The target was a WXG100 family type VII secretion protein from Nocardia. Its site was a long, mostly helical surface with hydrophobic patches among polar and charged residues, against which a minibinder laid two helices. All structures and outcomes described here were computed rather than measured, and real binding may differ.

Target sequence: MAQSFNLDGGKLDEFIRQMNDLHTTIDGHVQTARATAGELAHHLQGGAGDALQATFERFLDAAKLMNDSLLQNADNLQDVNKKYGHVEMDQLHHLKEVDSLLNM

Starting binder sequence: MSTKELYDKLIENVIKQLKAAKEFIRELIKLQEKMKNPDGGPSDEDIKKFTKITDKFEKEIEALIKERDKIVEKLEKSMEEEEEDDDEDDDDD

Folding the sequences together gives this model.
């Protein structure tokens, strides 16, 4: 049986929940790592301290990239859901006309 | 590629981003545990390893974001083409 194209509301909710949970988790770990790195910077001097500081600057950049992407992913999925639901309503209307012509 | 296939690919891409993010956070937690360890904290090797992990993650997420953006662009075109093609094909005469 050919399955018509539709959005699975439970599946979309699960993806959004996972992204929101991860975003919250990342924020928590970023804050903890920032505090820990600040404390270690006082104890590590010279090359080791510089390397740790540089590593954490890279980490913060990567974390920001990931957090921005998670928010964009949620927006993309919600936007597609609005447009795709609108397209499905148009396609459903159109499919009634096609049923008189073709077997879909 | 159909709209359904493009939507499925978008979801797959987002799942890959989530998996990469969770693995990256797991590695961060491991380093944080070593930072708290009174046996000397993280070694130079630990810091170098975390730097490589961070670099790998950044490259991975950038590639996934670039792929995601192309999927979204194609998805928008696919939805527009379905409407345009249906209208043109349905133009009876």
């Amino acid at each position: 049986m050919a399955q018509s194209f539709n959005l699975d509301g439970g599946k979309l909710d699960e993806f959004i929940r996972q992204m929101n949970d991860l975003h919250t988790t990342i924020d928590g770990h970023v804050q903890t790592a920032r505090a820990t790195a600040g404390e270690l910077a006082h104890h590590l001097q010279g090359g080791a301290g510089d390397a740790l500081q540089a590593t954490f600057e890279r980490f913060l950049d990567a974390a920001k990239l990931m957090n921005d992407s998670l928010l964009q992913n949620a927006d993309n999925l919600q936007d597609v859901n609005k447009k795709y639901g609108h397209v499905e309503m148009d396609q459903l209307h159109h499919l009634k006309e096609v049923d008189s012509l073709l077997n879909m | 590629m159909s709209t359904k296939e493009l939507y499925d690919k978008l979801i797959e891409n987002v799942i890959k981003q989530l998996k990469a993010a969770k693995e990256f956070i797991r590695e961060l937690i491991k380093l944080q545990e070593k930072m708290k360890n009174p046996d000397g904290g993280p070694s130079d090797e630990d810091i170098k390893k975390f730097t490589k992990i961070t670099d790998k993650f950044e490259k991975e997420i950038e590639a996934l974001i670039k792929e995601r953006d192309k999927i979204v662009e194609k998805l928008e075109k696919s939805m527009e083409e379905e409407e345009e093609d249906d209208d043109e094909d349905d133009d009876d005469d």

The first candidate was Ile29→Leu/Gln32→Glu/Asp55→Glu. Binder Ile29 rested on target His29, Gln32 hydrogen-bonded to that histidine's backbone, and Asp55 formed a salt bridge with target Arg58. The mutations left predicted affinity about unchanged and were not kept. Leu29 still met the histidine, while Glu32 and Glu55 lay against target Thr32 and Arg58 without the former polar bonds.

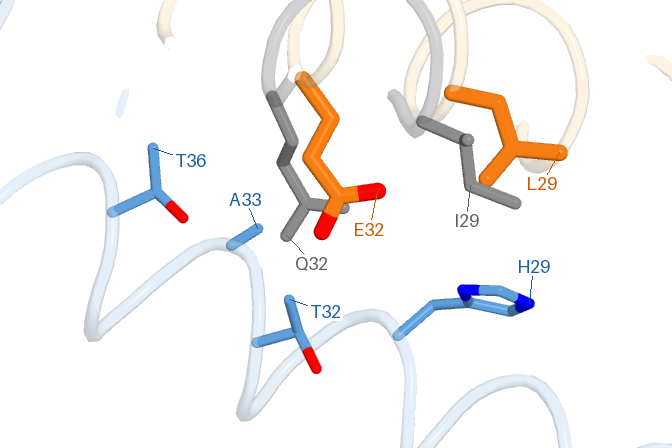
Gln32→Glu and Ile29→Leu near target His29 and Thr32, with old side chains gray, new ones orange and target residues blue. Throughout, dashed lines are the polar contacts of just the one model drawn; the description keeps to bonds found in a majority of the models.

Arg68→Lys altered a second-helix residue that touched target Gln72 and hydrogen-bonded to Asn73. With lysine in place, the binder was expected to bind worse, and arginine stayed. No reliable pose emerged, but the shorter lysine may have lacked the reach and multiple hydrogen-bonding options of arginine.

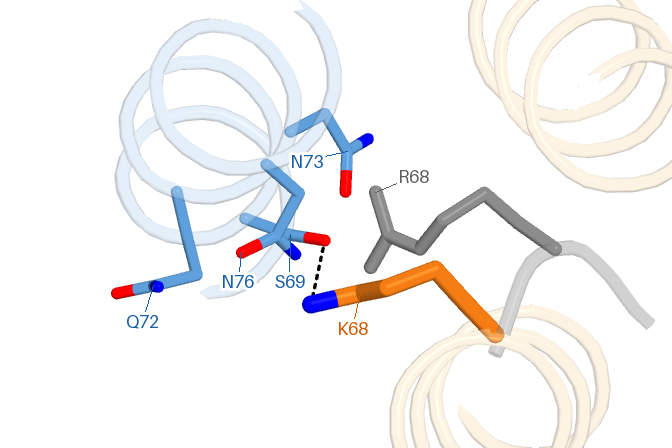
Arg68→Lys near target Gln72 and Asn73.

Gln17→Ser shortened a first-helix side chain that hydrogen-bonded to target Ser69 and Asn73. With this mutation, the binder was predicted to grip about as well, and glutamine was retained. Serine only grazed target Met66, Leu70 and Asn73; new hydrophobic contacts from binder Val14 and Leu31 may have offset the lost bonds.

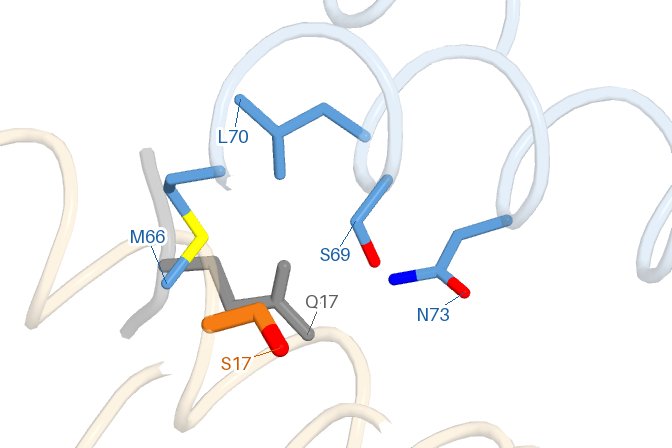
Gln17→Ser near target Met66, Ser69, Leu70 and Asn73.

Val14→Gly removed a first-helix side chain that leaned on target Asn73. Relative to the best design so far, it was predicted to bind better and was carried forward. Glycine made little contact, but the pose shifted: the backbone of binder Leu10 hydrogen-bonded to target Asn73, while binder Gln17 lost its bond to that residue. Removing bulk may have let the helices settle more favorably, despite glycine's usual cost to helix stability.

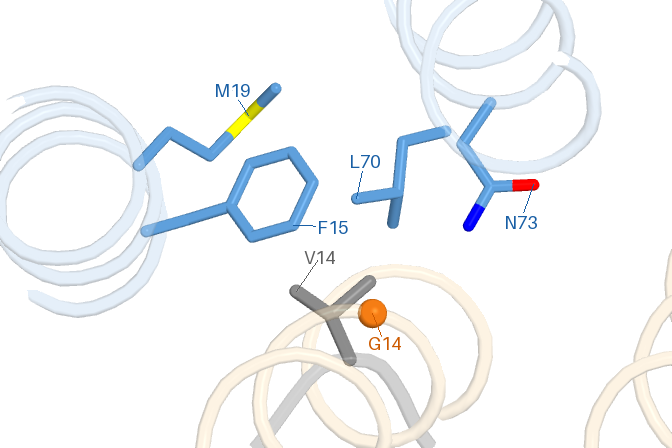
Val14→Gly near target Phe15, Leu70 and Asn73.

Next came Glu12→Gln/Gln32→Leu/Asp87→Ser. Of these binder residues, only Gln32 steadily engaged the target, hydrogen-bonding to His29 and touching Thr32 and Ala33. The combination raised predicted affinity and became the best design so far. Leu32 lay across target Ala33, Thr36 and Ala37, Gln12 reached target His94, and Ser87 made no lasting contact. Leucine plausibly suited that largely nonpolar patch, although its contribution was not isolated.

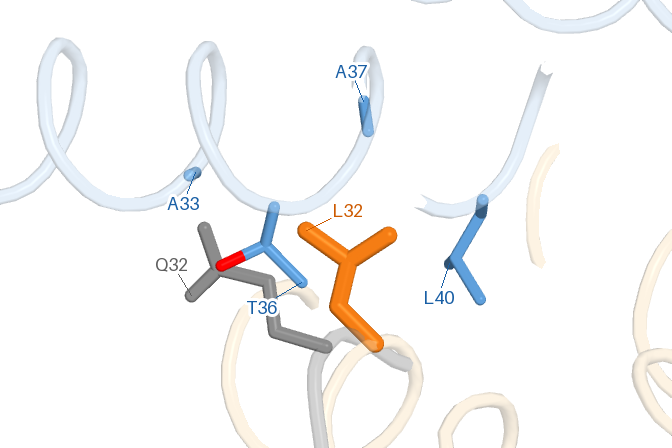
Gln32→Leu near target Ala33, Thr36 and Ala37, with the old binder laid onto the new pose.

In Asp8→Arg/Leu32→Lys/Arg68→His, the original Asp8 skimmed target Gln91 and His94, Leu32 covered the alanine patch, and Arg68 hydrogen-bonded to target Gln72, Asn73 and the Ser69 backbone. With these mutations in place, modelled binding was far worse, and they were dropped. Arg8 stayed peripheral, Lys32 left the patch for target Thr32, and His68 touched target Gln72 and Asn73 without hydrogen bonds. Both the lost nonpolar contact and the lost bonds could have contributed.

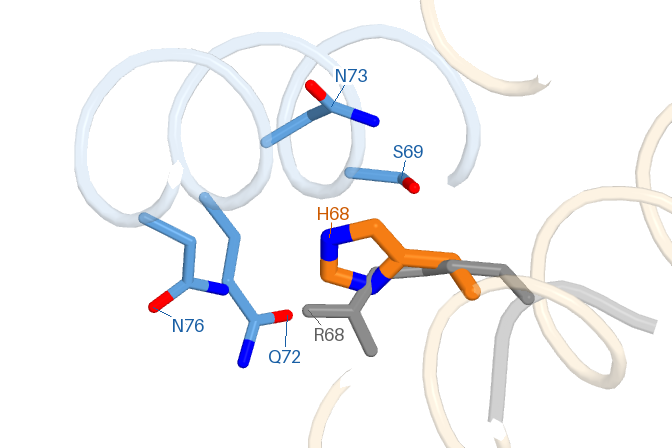
Arg68→His near target Ser69, Gln72 and Asn73.

Leu32→Met again changed the residue over target Ala33, Thr36 and Ala37. With methionine, the binder's computed grip was about the same, so leucine stayed. Methionine preserved those contacts and reached target Leu40, suggesting that either hydrophobic side chain served the patch.

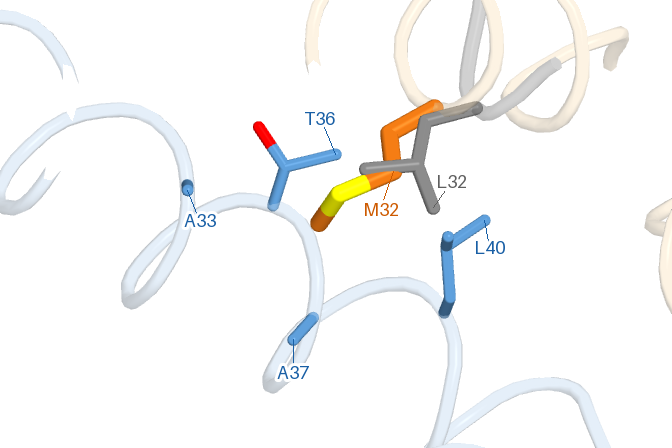
Leu32→Met near target Ala33, Thr36, Ala37 and Leu40.

Phe24→Tyr added a hydroxyl to a first-helix ring resting against target Phe59. Relative to the best design so far, it was expected to bind similarly and was not adopted. Tyrosine kept the ring contact, and its hydroxyl found no target partner.

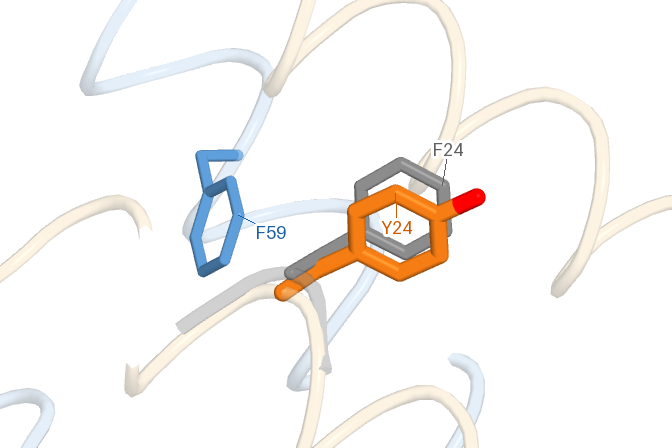
Phe24→Tyr near target Phe59.

Glu83→Arg reversed a charge at the end of the second helix, where glutamate formed a salt bridge with target Lys83. The mutation left predicted affinity essentially unchanged and was not kept. It brought two positive charges together, so this outlying pairing probably mattered little.

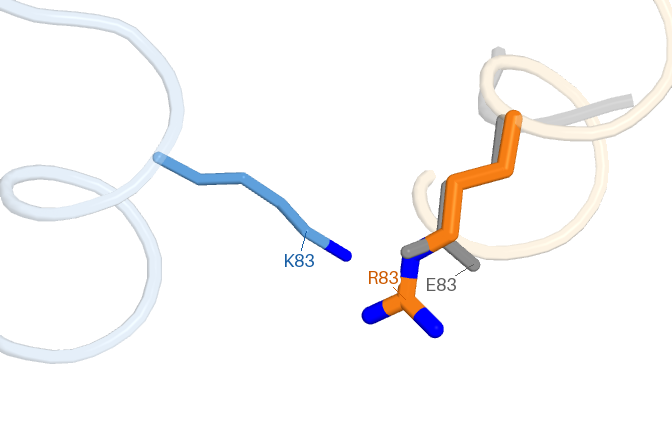
Glu83→Arg near target Lys83.

Met79→Ile replaced a nearby binder residue that touched target Val80, Lys83 and Tyr84 and hydrogen-bonded through its backbone to Lys83. With isoleucine in place, the binder was predicted to bind about equally, and methionine remained. Isoleucine touched only target Lys83, again suggesting a tolerant end of the interface.

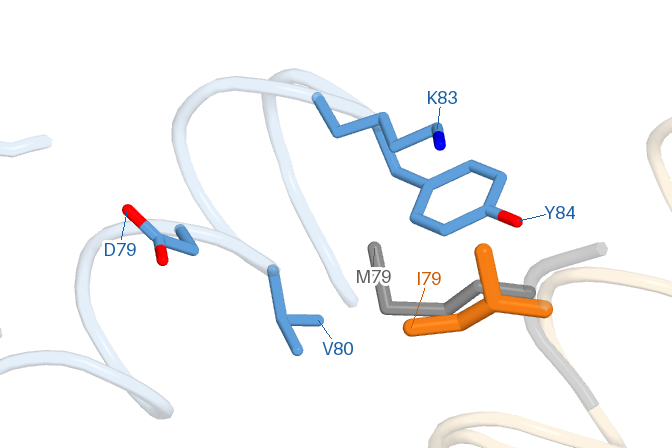
Met79→Ile near target Val80, Lys83 and Tyr84.

Phe57→Val changed a second-helix residue seated against target Phe59, Ala62 and Ala63. With valine, the binder was predicted to grip far worse, and the mutation was discarded. Valine made no consistent target contact, and binder Leu10 lost its hydrogen bond to target Asn73. The smaller side chain probably could not span the gap that the ring had filled.

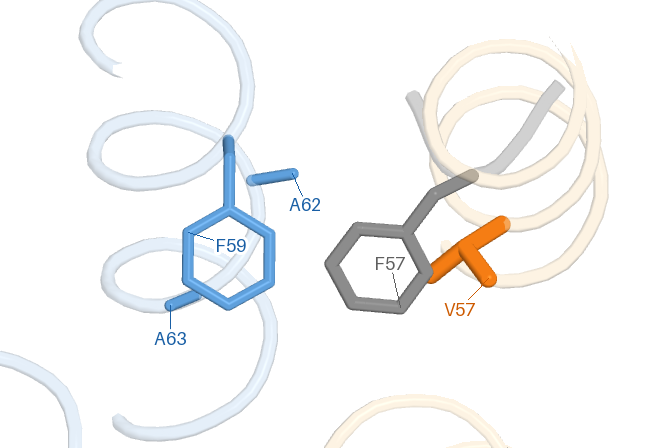
Phe57→Val near target Phe59, Ala62 and Ala63.

Phe57→Ile put a somewhat larger aliphatic residue in place of the same ring. Relative to the best design so far, its computed binding was far worse, and phenylalanine stayed. Isoleucine merely brushed target Met66, and the bond from binder Leu10 again disappeared. Hydrophobicity alone thus seemed insufficient without the ring's reach and flat shape.

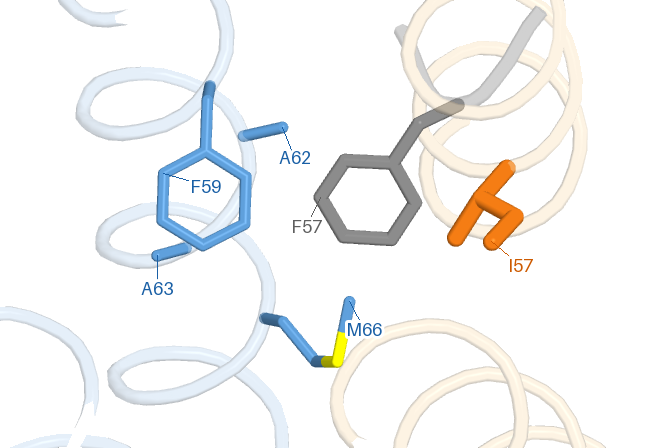
Phe57→Ile near target Phe59, Ala62, Ala63 and Met66.

Thr54→His enlarged a residue one turn away that touched target Thr55, Arg58 and Phe59. The mutation lowered predicted affinity and was rejected. Histidine kept those contacts and added a hydrogen bond to the backbone of target Phe59, but binder Phe57 lost target Ala63 and binder Leu32 lost target Ala37. Its bulk may have disturbed the surrounding fit.

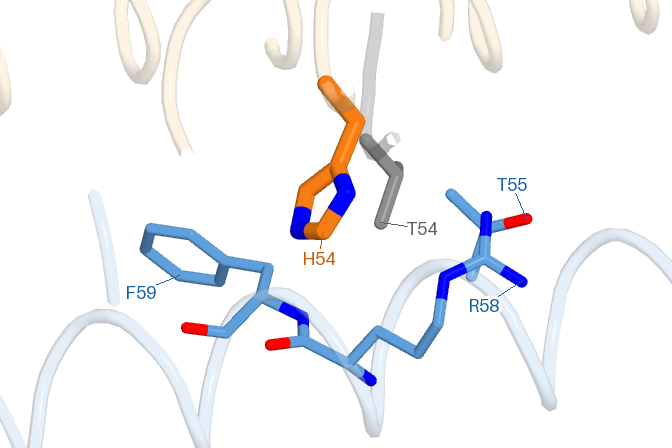
Thr54→His near target Thr55, Arg58 and Phe59.

Leu18→Phe/Ala21→Ile/Ile25→Pro altered the middle of the first helix. Leu18 touched target Met19, Leu22 and Leu70; Ala21 met target Ile26 and Met66; and Ile25 met target Ile26, His29, Val30 and Phe59. With all three in place, the binder was expected to bind worse, and none was kept. Phe18 and Ile21 broadened their contacts, whereas Pro25 retained only target Phe59. Proline may have strained the helix, though crowding by the larger residues could not be excluded.

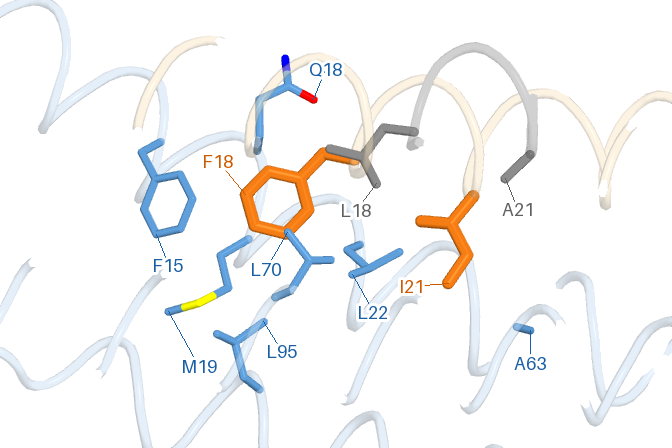
Leu18→Phe and Ala21→Ile near target Phe15, Met19, Leu22, Ala63 and Leu70.

Lys4→His changed a residue near the binder's N terminus that touched target Glu88 and formed a salt bridge with Asp90. With histidine, the modelled grip was about the same, and lysine was retained. Histidine lay against target Leu7 instead, suggesting that the salt bridge was replaceable.

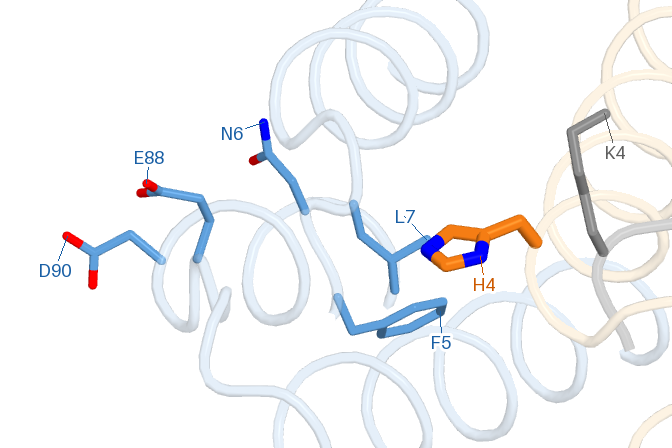
Lys4→His near target Leu7, Glu88 and Asp90.

Ile61→Thr placed a smaller, more polar residue where the second helix met target Met66. Relative to the best design so far, it was predicted to bind better and was adopted. Threonine touched both target Ala62 and Met66, and the distant binder Tyr7 gained a hydrogen bond to target Asn81. A smaller side chain may have eased the fit, but the contacts did not settle the cause, since that bond had also appeared in candidates that brought no gain.

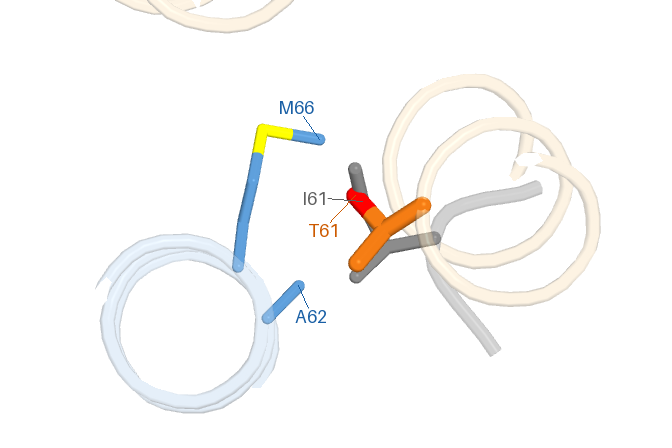
Ile61→Thr near target Ala62 and Met66.

The best design overall carried Glu12→Gln/Val14→Gly/Gln32→Leu/Ile61→Thr/Asp87→Ser. It was predicted to bind far better than the starting binder, with a confidently modelled interface.

Final binder sequence: MSTKELYDKLIQNGIKQLKAAKEFIRELIKLLEKMKNPDGGPSDEDIKKFTKITDKFEKETEALIKERDKIVEKLEKSMEEEEEDDSEDDDDD

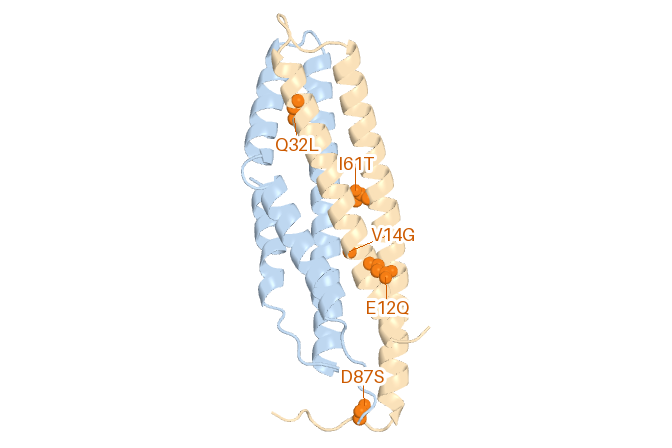
The final complex, with the target pale blue, the binder pale orange and side chains that differ from the start as orange spheres.

Taken together, the predictions favored a long hydrophobic face supported by specific polar contacts. The clearest preferences were for a large aromatic ring at binder position 57, against target Phe59, Ala62, Ala63 and Met66, and arginine at 68, hydrogen-bonding to target Gln72, Asn73 and Asn76. They also favored glycine at binder position 14, threonine at 61 and, less conclusively, leucine or methionine at 32. Binder Tyr7, Leu10, Leu18, Phe24, Ile25, Leu28 and Phe50 supplied much of the remaining nonpolar surface, while Asp55 and Glu58 paired with target Arg58. Binder positions 4, 17, 24, 79 and 83 tolerated the replacements tried. The predictions argued against branched aliphatic residues at 57, lysine at 68 and histidine at 54. Histidine at 68, lysine at 32 and proline at 25 were also suspect, although each was tested only alongside other mutations.